The target is a type I restriction modification DNA specificity domain-containing protein.

Target sequence: MNKIKLKKIARSNLYSYNLKEDNWEYINYLDTGNITMNHINEIQHINLRVEKLPSRAKRKVRYNNIIYSTVRPSQKHFGIIKNILPNFLVSTGFVVLEIDPLKADADFIYYFLT

Starting nanobody, numbered sequentially along the chain: QVQLQESGGGLVQPGGSLRLSCAASGFTFRIYSMSWVRQAPGEGREWVSSIFVQGDNTYYDDSVKGRFTIARDNVKNTLYLLMDSLKSDDTAVYYCTTTFYNEDDPEPRQVWGQGTQVTVSS

Backbone model:
């Protein structure tokens, strides 16, 4: 599926952590290496009262968002979000795709892209 | 009308055990991840544990690993937190919570219960 066709049915990277507004006390963070073929190995819990927010911990996700890493695609760091944790962020190493449900089924697009 | 109601808190001595319950109503419980978050007096909120929709993945803060067990019953729409080997540092109000979203309104919102007090004191 080329970029022009996907852009008709999806938007990317729509939601970001806002340093001024979101004042979260902790995050649950998914880095690119912690998901492979939709299996999450680890979620990093980071207490922001004592540790700094990782610079790449910036992308918010919603139900049915598709995430994939564009770096070293043979490592298959991709998934579809069915579980939202409190204060959940994923790495800027992911592209986060939101499929317009009026135009396409997110599960089908995920299958087709992977 | 999405509602979460915690119960099972109380006073316990160090080394004791408690089981917290969270009754869910007004939404399709089995398709949402569920979490426990706690707050001690004068402190910020602290994530405790989360469980995915089928109970297939569980995640814990390091401070509770090996002592706490999160579980869910998707038939009874109930979330649990089994707490063993309780310490004074576990004293807090415990909340169950989920990130709720509606396809008509893409902005997700965090839904919280009222909380249940756990006090660990000798």
């Amino acid at each position: 599926m080329n970029k022009i066709k996907l852009k008709k049915i999806a938007r990317s990277n729509l939601y970001s952590y806002n340093l001024k507004e979101d004042n979260w006390e902790y995050i649950n963070y998914l880095d690119t290496g912690n998901i492979t073929m939709n299996h999450i190995n680890e979620i990093q819990h980071i207490n922001l009262r004592v540790e700094k927010l990782p610079s790449r911990a910036k992308r918010k996700v919603r139900y049915n968002n598709i995430i994939y890493s564009t770096v070293r695609p043979s490592q298959k760091h991709f998934g579809i979000i069915k579980n939202i944790l409190p204060n959940f962020l994923v790495s800027t190493g992911f592209v986060v795709l939101e499929i317009d449900p009026l135009k396409a089924d997110a599960d089908f697009i995920y299958y087709f892209l992977t | 009308q999405v509602q979460l109601q915690e119960s099972g808190g109380g006073l316990v001595q160090p080394g004791g055990s408690l089981r917290l319950s969270c009754a869910a109503s007004g939404f399709t419980f089995r398709i949402y991840s569920m979490s426990w978050v706690r707050q001690a007096p004068g402190e910020g909120r602290e994530w405790v544990s989360s469980i995915f929709v089928q109970g297939d993945n569980t995640y814990y803060d390091d401070s509770v690993k090996g002592r706490f067990t999160i579980a869910r019953d998707n038939v009874k729409n109930t979330l649990y937190l089994l707490m063993d080997s309780l310490k004074s540092d576990d004293t807090a109000v415990y909340y169950c919570t989920t990130t709720f979203y509606n396809e008509d309104d893409p902005e997700p919102r965090q839904v919280w219960g009222q909380g249940t007090q756990v006090t660990v004191s000798s």

All structures and binding effects described here come from computation, not from measurement.

## Trial 1: T97R+T99I

Q: In the binder's CDR3, T97 grazes target P86 and T99 rests against target I84. What does T97R+T99I do to the strength of the complex?

A: It is predicted to weaken it greatly, so the starting nanobody remains the working design. No reliable binding pose emerges. Arginine may be too long and polar beside P86, but neither mutation is tested alone.

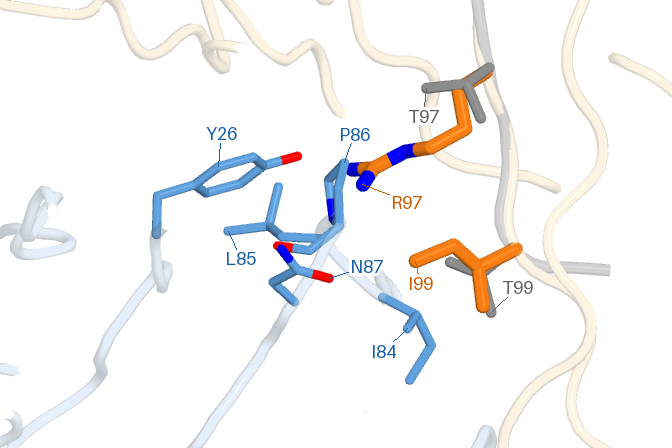
T97R+T99I laid onto the earlier pose, with old side chains gray, new ones orange and target residues, including I84 and P86, blue. Throughout, dashed lines are the polar contacts of just the one model drawn; some don't hold up in repeat predictions, and the text doesn't count them.

## Trial 2: S33Q+S35Y+E107Q

Q: Binder S33 and S35 in CDR1 touch target N83 and P86 respectively, while E107 in CDR3 forms a salt bridge with target R62. Is S33Q+S35Y+E107Q a better, worse or equivalent binder?

A: A far worse one, as modelled, with no dependable pose. Crowding where the serines sat and loss of the charge pair could both contribute.

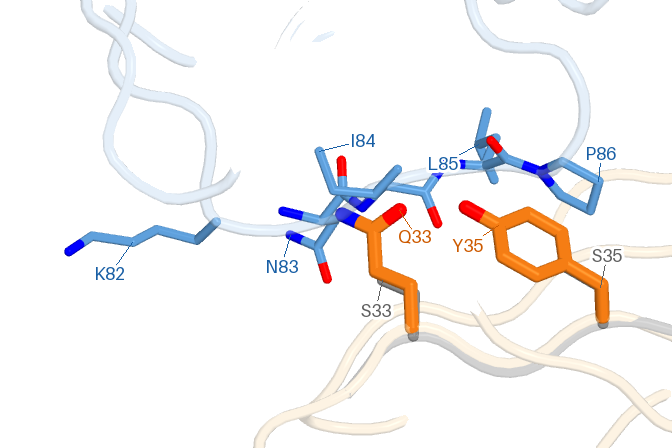
S33Q and S35Y laid onto the earlier pose, beside target K82 through P86.

## Trial 3: Y101L

Q: Binder Y101 in CDR3 lies against target Y63. Would Y101L be a stronger or weaker candidate for binding?

A: Weaker, the prediction suggests. The binder's placement becomes uncertain. In this design, leucine may be a poor substitute for the contact between aromatic rings.

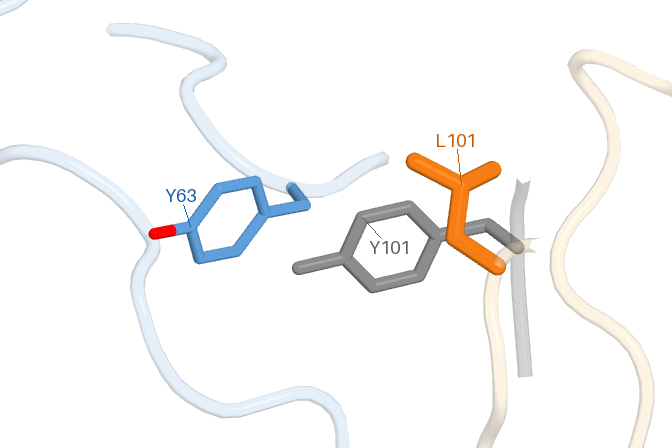
Y101L beside target Y63.

## Trial 4: Y101V

Q: Y101V puts valine in place of the same binder ring that meets target Y63. Is this variant worse at binding than the working design?

A: Yes, it is predicted to be worse. V101 makes no lasting target contact, probably because it is too short to reach Y63.

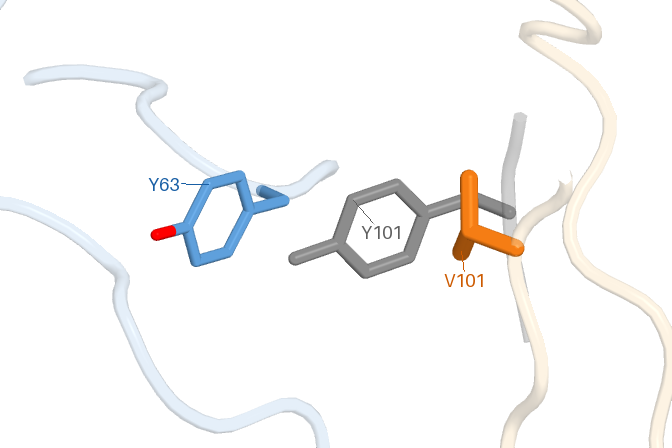
Y101V beside target Y63.

## Trial 5: F52T+Y101F+P108Y

Q: Binder F52 in CDR2 nestles among target I40, N83 and L85. In CDR3, Y101 meets target Y63 and P108 meets target R62. What does F52T+Y101F+P108Y do to the complex?

A: It sharply weakens predicted binding and leaves no trustworthy pose. Losing the ring at 52 is a plausible cause, though replacing proline could also reshape CDR3.

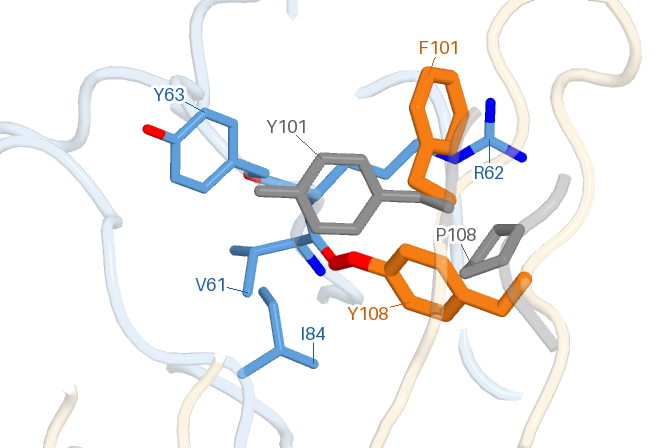
P108Y and Y101F near target V61, R62, Y63 and I84.

## Trial 6: Q54R+T99V

Q: Binder Q54 in CDR2 has no stable target contact, and T99 touches target I84. Does Q54R+T99V give a better, worse or equivalent binder?

A: A better one, by prediction, and it becomes the working design. V99 keeps the I84 contact, while R54 finds no steady partner. Valine replaces threonine's hydroxyl with a methyl, which may suit nonpolar I84, but the two mutations' effects cannot be separated.

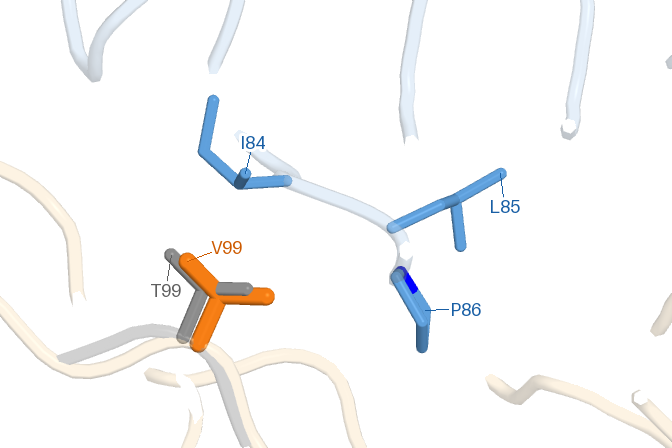
T99V beside target I84, L85 and P86.

## Trial 7: S33R+F52S

Q: Binder S33 lies by target N83 in the starting pose, and F52 contacts target I40, N83 and L85. Would S33R+F52S be a stronger or weaker candidate?

A: Much weaker, as computed, and its pose is unresolved. Serine probably leaves the hydrophobic patch uncovered, and arginine may not fit at 33.

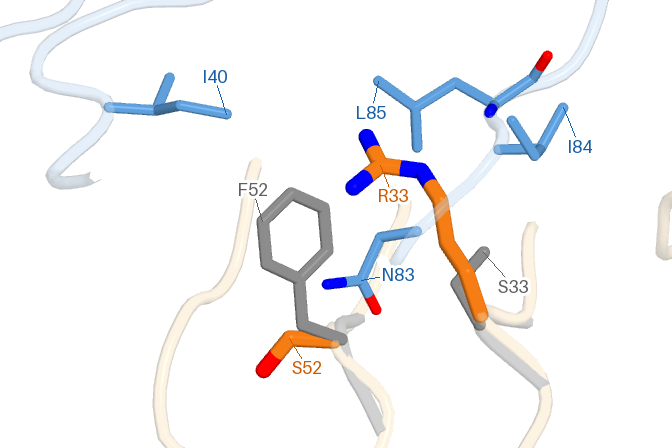
S33R+F52S laid onto the earlier pose, near target I40, N83, I84 and L85.

## Trial 8: S35G

Q: Binder S35 sits against target P86. Is S35G worse at binding than the working design?

A: Yes, far worse in the prediction, with no convincing pose. Glycine removes the side chain that meets P86 and may also loosen the binder's backbone.

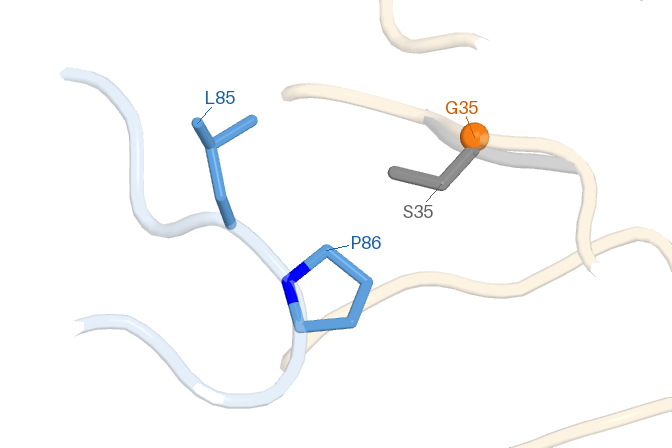
S35G laid onto the earlier pose, beside target L85 and P86.

## Trial 9: F52I

Q: The ring of binder F52 spans target I40, N83 and L85. What does F52I do to the strength of the complex?

A: It greatly weakens the modelled complex. I52 reaches only L85. Binder S33 and N57 gain hydrogen bonds to target N83 and I40, and binder Y59 meets target E42. However, binder V53 loses its backbone hydrogen bond to N83, and binder W47 leaves target N28. Hydrophobicity alone seems insufficient without the broad ring.

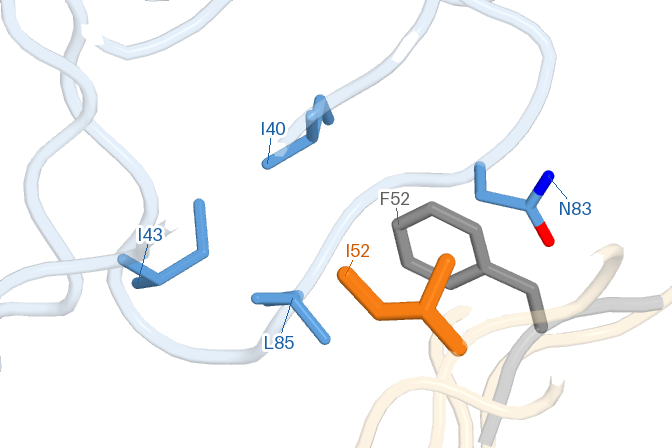
F52I among target I40, I43, N83 and L85.

## Trial 10: F52T

Q: F52T replaces that same binder ring on target I40, N83 and L85, now with no accompanying mutation. Is the result better, worse or equivalent?

A: Predicted binding is far worse, and the binder cannot be placed reliably. Small, polar threonine probably cannot cover the patch, which could by itself account for trial 5.

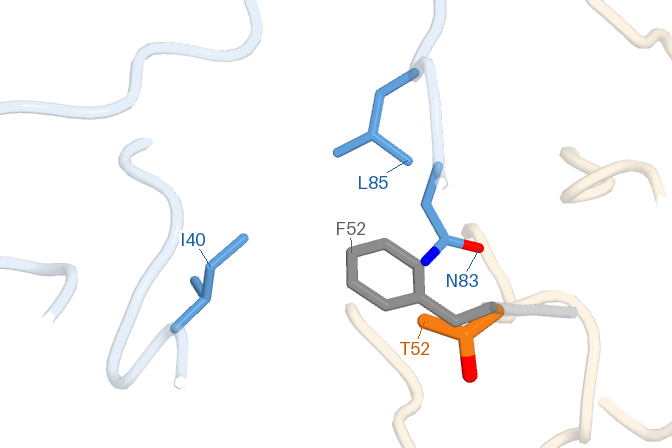
F52T near target I40, N83 and L85.

## Trial 11: S50M

Q: Binder S50 in CDR2 only brushes target L85 and P86. Would S50M be a stronger or weaker candidate?

A: It is expected to be much weaker, and no clear pose emerges. Although these neighbours are nonpolar, there may be too little room for methionine.

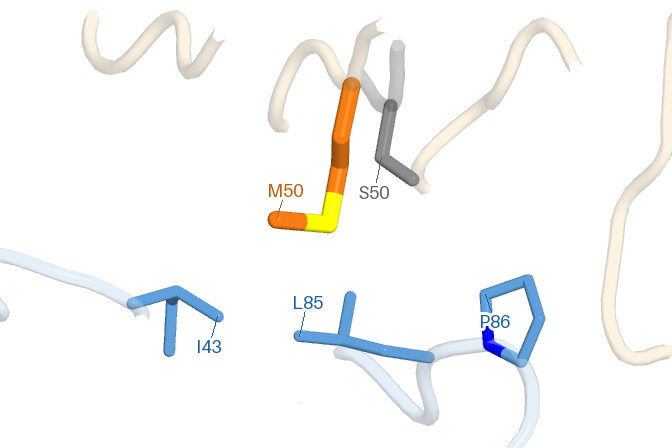
S50M near target I43, L85 and P86.

## Trial 12: F52V+V99M

Q: Binder F52 covers target I40, N83 and L85, and binder V99 touches target I84. Is F52V+V99M worse at binding than the working design?

A: Yes, the computed result is far worse, without a settled pose. Losing the ring probably hurts again, so methionine's own effect at 99 is unknown.

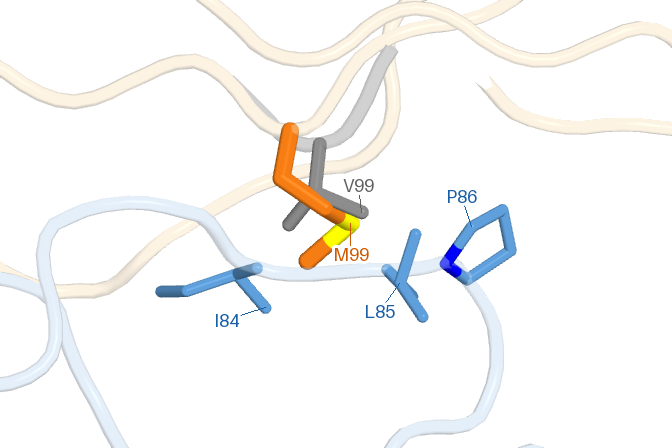
V99M beside target I84, L85 and P86.

## Trial 13: Y32L+Y101W+D105R

Q: Binder Y32 in CDR1 and D105 in CDR3 lack steady target contacts, while Y101 meets target Y63. What does Y32L+Y101W+D105R do to the complex?

A: It is predicted to strengthen it, and all three mutations join the working design. L32 fits against target Y63 and I84, with a hydrogen bond between its backbone and that of I84. W101 stays on Y63, and R105 has no consistent partner. The new contacts at 32 are a plausible explanation, but no mutation is isolated here.

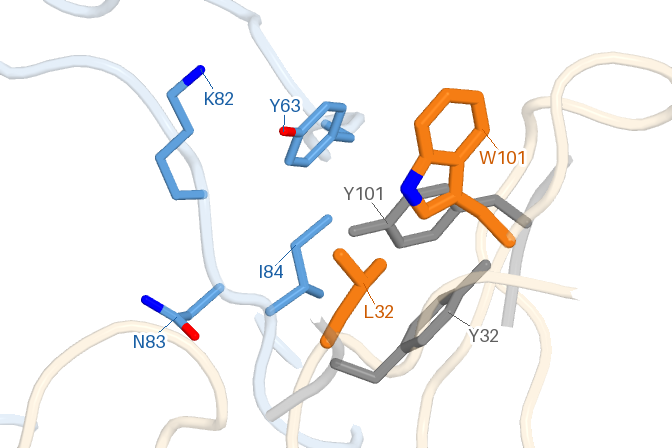
Y101W and Y32L near target Y63, K82, N83 and I84.

## Trial 14: R54S

Q: Binder R54 now leans on target Y63, and its backbone hydrogen-bonds to target N83. Is R54S a better, worse or equivalent binder?

A: About equivalent, as modelled, so R54 stays. S54 holds no steady target contact, which suggests that arginine's contacts add little overall.

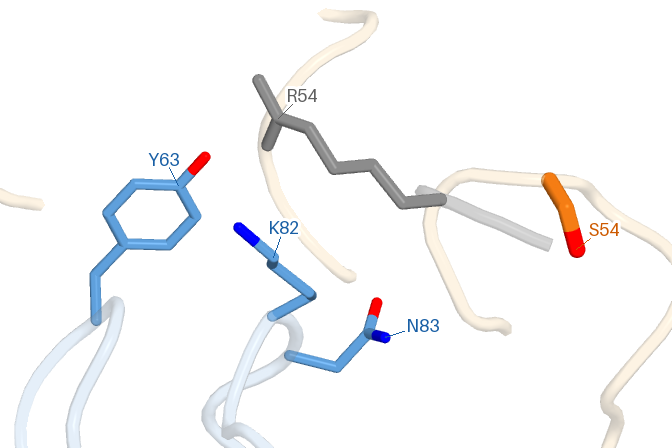
R54S near target Y63, K82 and N83.

## Trial 15: W101L

Q: Binder W101 rests on target Y63. Would W101L be a stronger or weaker candidate?

A: Neither; predicted binding is about the same, and W101 stays. L101 still touches Y63. Binder R30 gains packing and a hydrogen bond with Y63, and binder Y59 bonds to the backbone of target I40. Leucine may be tolerated here, unlike in trial 3, because binder L32 and R30 help hold Y63.

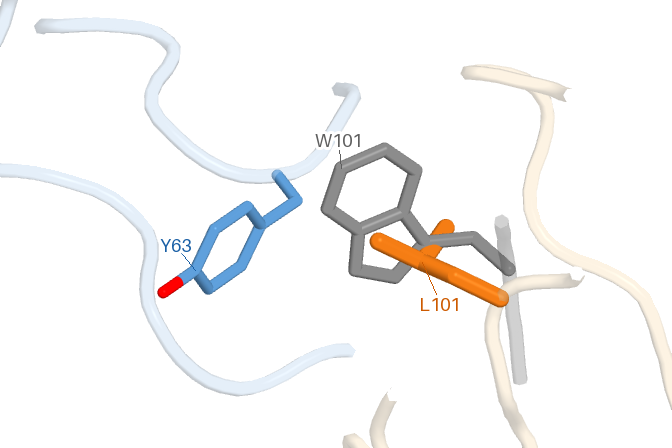
W101L beside target Y63.

## Trial 16: Y59F

Q: Binder Y59 in CDR2 lies against target I43. Is Y59F worse at binding than the working design?

A: No, it is predicted to be better and becomes the working design. F59 keeps I43 and also reaches target L85. Removing the hydroxyl probably lets the ring settle more comfortably on this nonpolar surface.

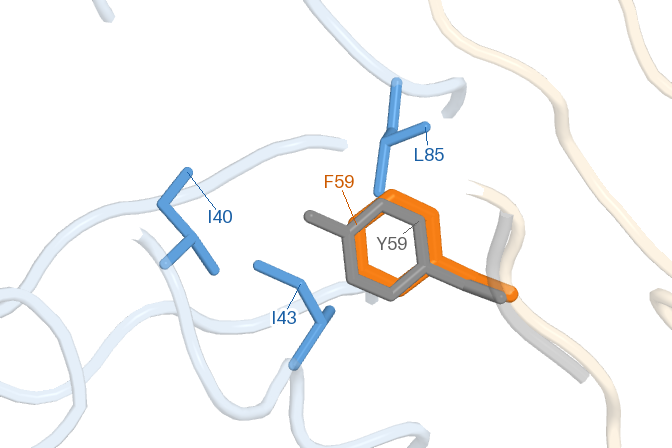
Y59F near target I40, I43 and L85.

## Trial 17: F52I+W101Y

Q: Binder F52 contacts target I40, N83 and L85, and binder W101 contacts target Y63. What does F52I+W101Y do to the strength of the complex?

A: It weakens it in the prediction. I52 retains only N83, while Y101 stays on Y63 and binder W47 gains contact with target N28. Given trial 9, reduced coverage at 52 is the likelier cause.

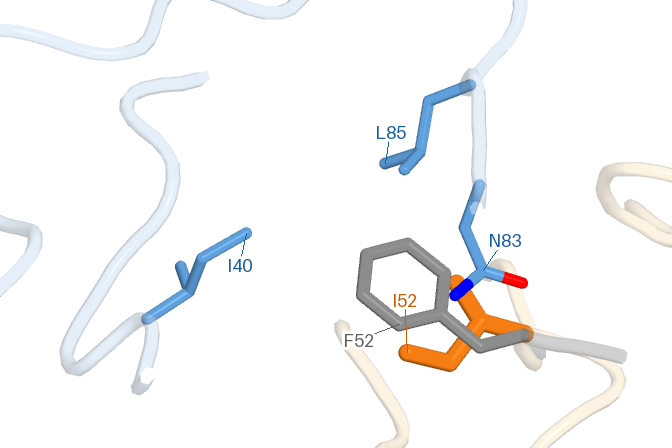
F52I near target I40, N83 and L85.

## Trial 18: R30G+F52N

Q: Binder R30 in CDR1 hydrogen-bonds to target Y63, and F52 sits on target I40, N83 and L85. Is R30G+F52N better, worse or equivalent?

A: Computed binding is far worse, and the pose shifts. G30 has no stable contact, and N52 only skims target K82. Binder V37 and W47 gain contact with target P86, W47 also with L85, but binder L32 loses target Y63, N83 and its backbone bond with I84. The mutations may remove anchors that keep the loops aligned.

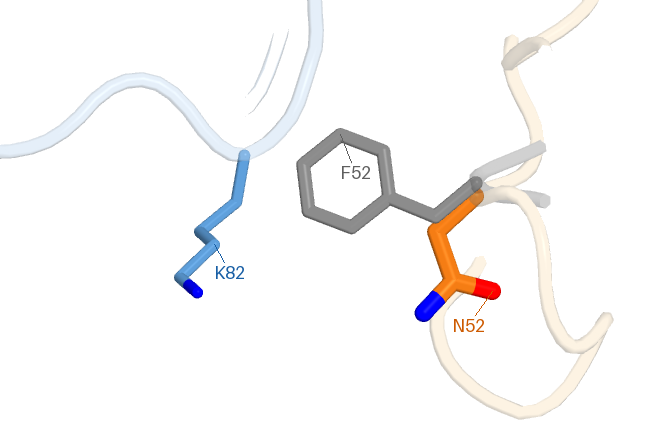
F52N near target K82, with the old binder laid onto the new pose.

## Trial 19: S33L+F59I

Q: Binder S33 hydrogen-bonds to the backbone of target I84 and touches L85, while binder F59 covers target I43 and L85. Would S33L+F59I be a stronger or weaker candidate?

A: Much weaker, by prediction, with no reliable pose. Leucine cannot make serine's side-chain hydrogen bond, and isoleucine offers less surface than a ring. Either could be responsible.

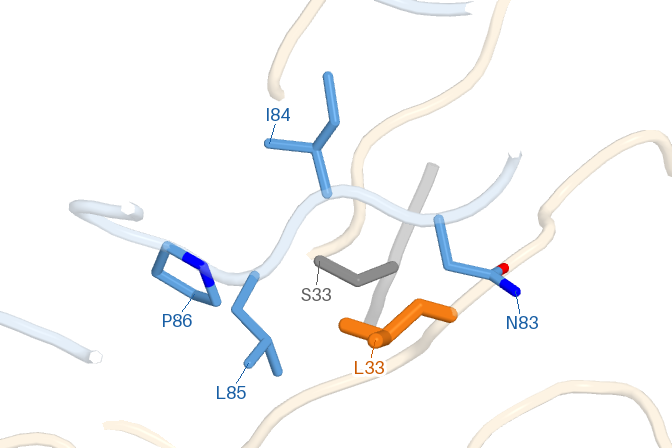
S33L beside target N83 through P86.

## The final design

The best design comes from trial 16 and carries Y32L+Q54R+Y59F+T99V+Y101W+D105R. It is predicted to bind far better than the start, with a confidently modelled interface.

Final sequence: QVQLQESGGGLVQPGGSLRLSCAASGFTFRILSMSWVRQAPGEGREWVSSIFVRGDNTFYDDSVKGRFTIARDNVKNTLYLLMDSLKSDDTAVYYCTTVFWNEDRPEPRQVWGQGTQVTVSS

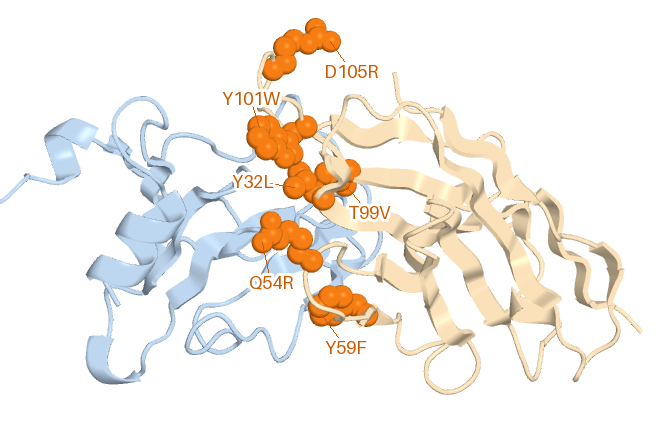
The final complex, with the target pale blue, the binder pale orange and side chains that differ from the start as orange spheres.

## What this target wants

The predictions favor close, largely nonpolar packing around target N83 through P86 and nearby I40, I43 and Y63. The clearest preference is phenylalanine at binder position 52, since every variant replacing it fares worse. Phenylalanine also beats tyrosine at binder 59, against target I43 and L85.

Binder L32 and V99 provide aliphatic contact with target I84, although each arrives with other mutations. At binder 101, facing target Y63, tryptophan and leucine are comparable in the later design, while arginine at 54 seems dispensable. Binder backbone hydrogen bonds from L32 and V53, and framework contacts from R45 and W47, also support the modelled interface.

The predictions favor keeping the binder's small serines at 33, 35 and 50. They argue against glycine at 35, methionine at 50 and losing the ring at 52. Larger residues at 33, 35 and 97 also look risky, though that evidence comes only from combined mutations.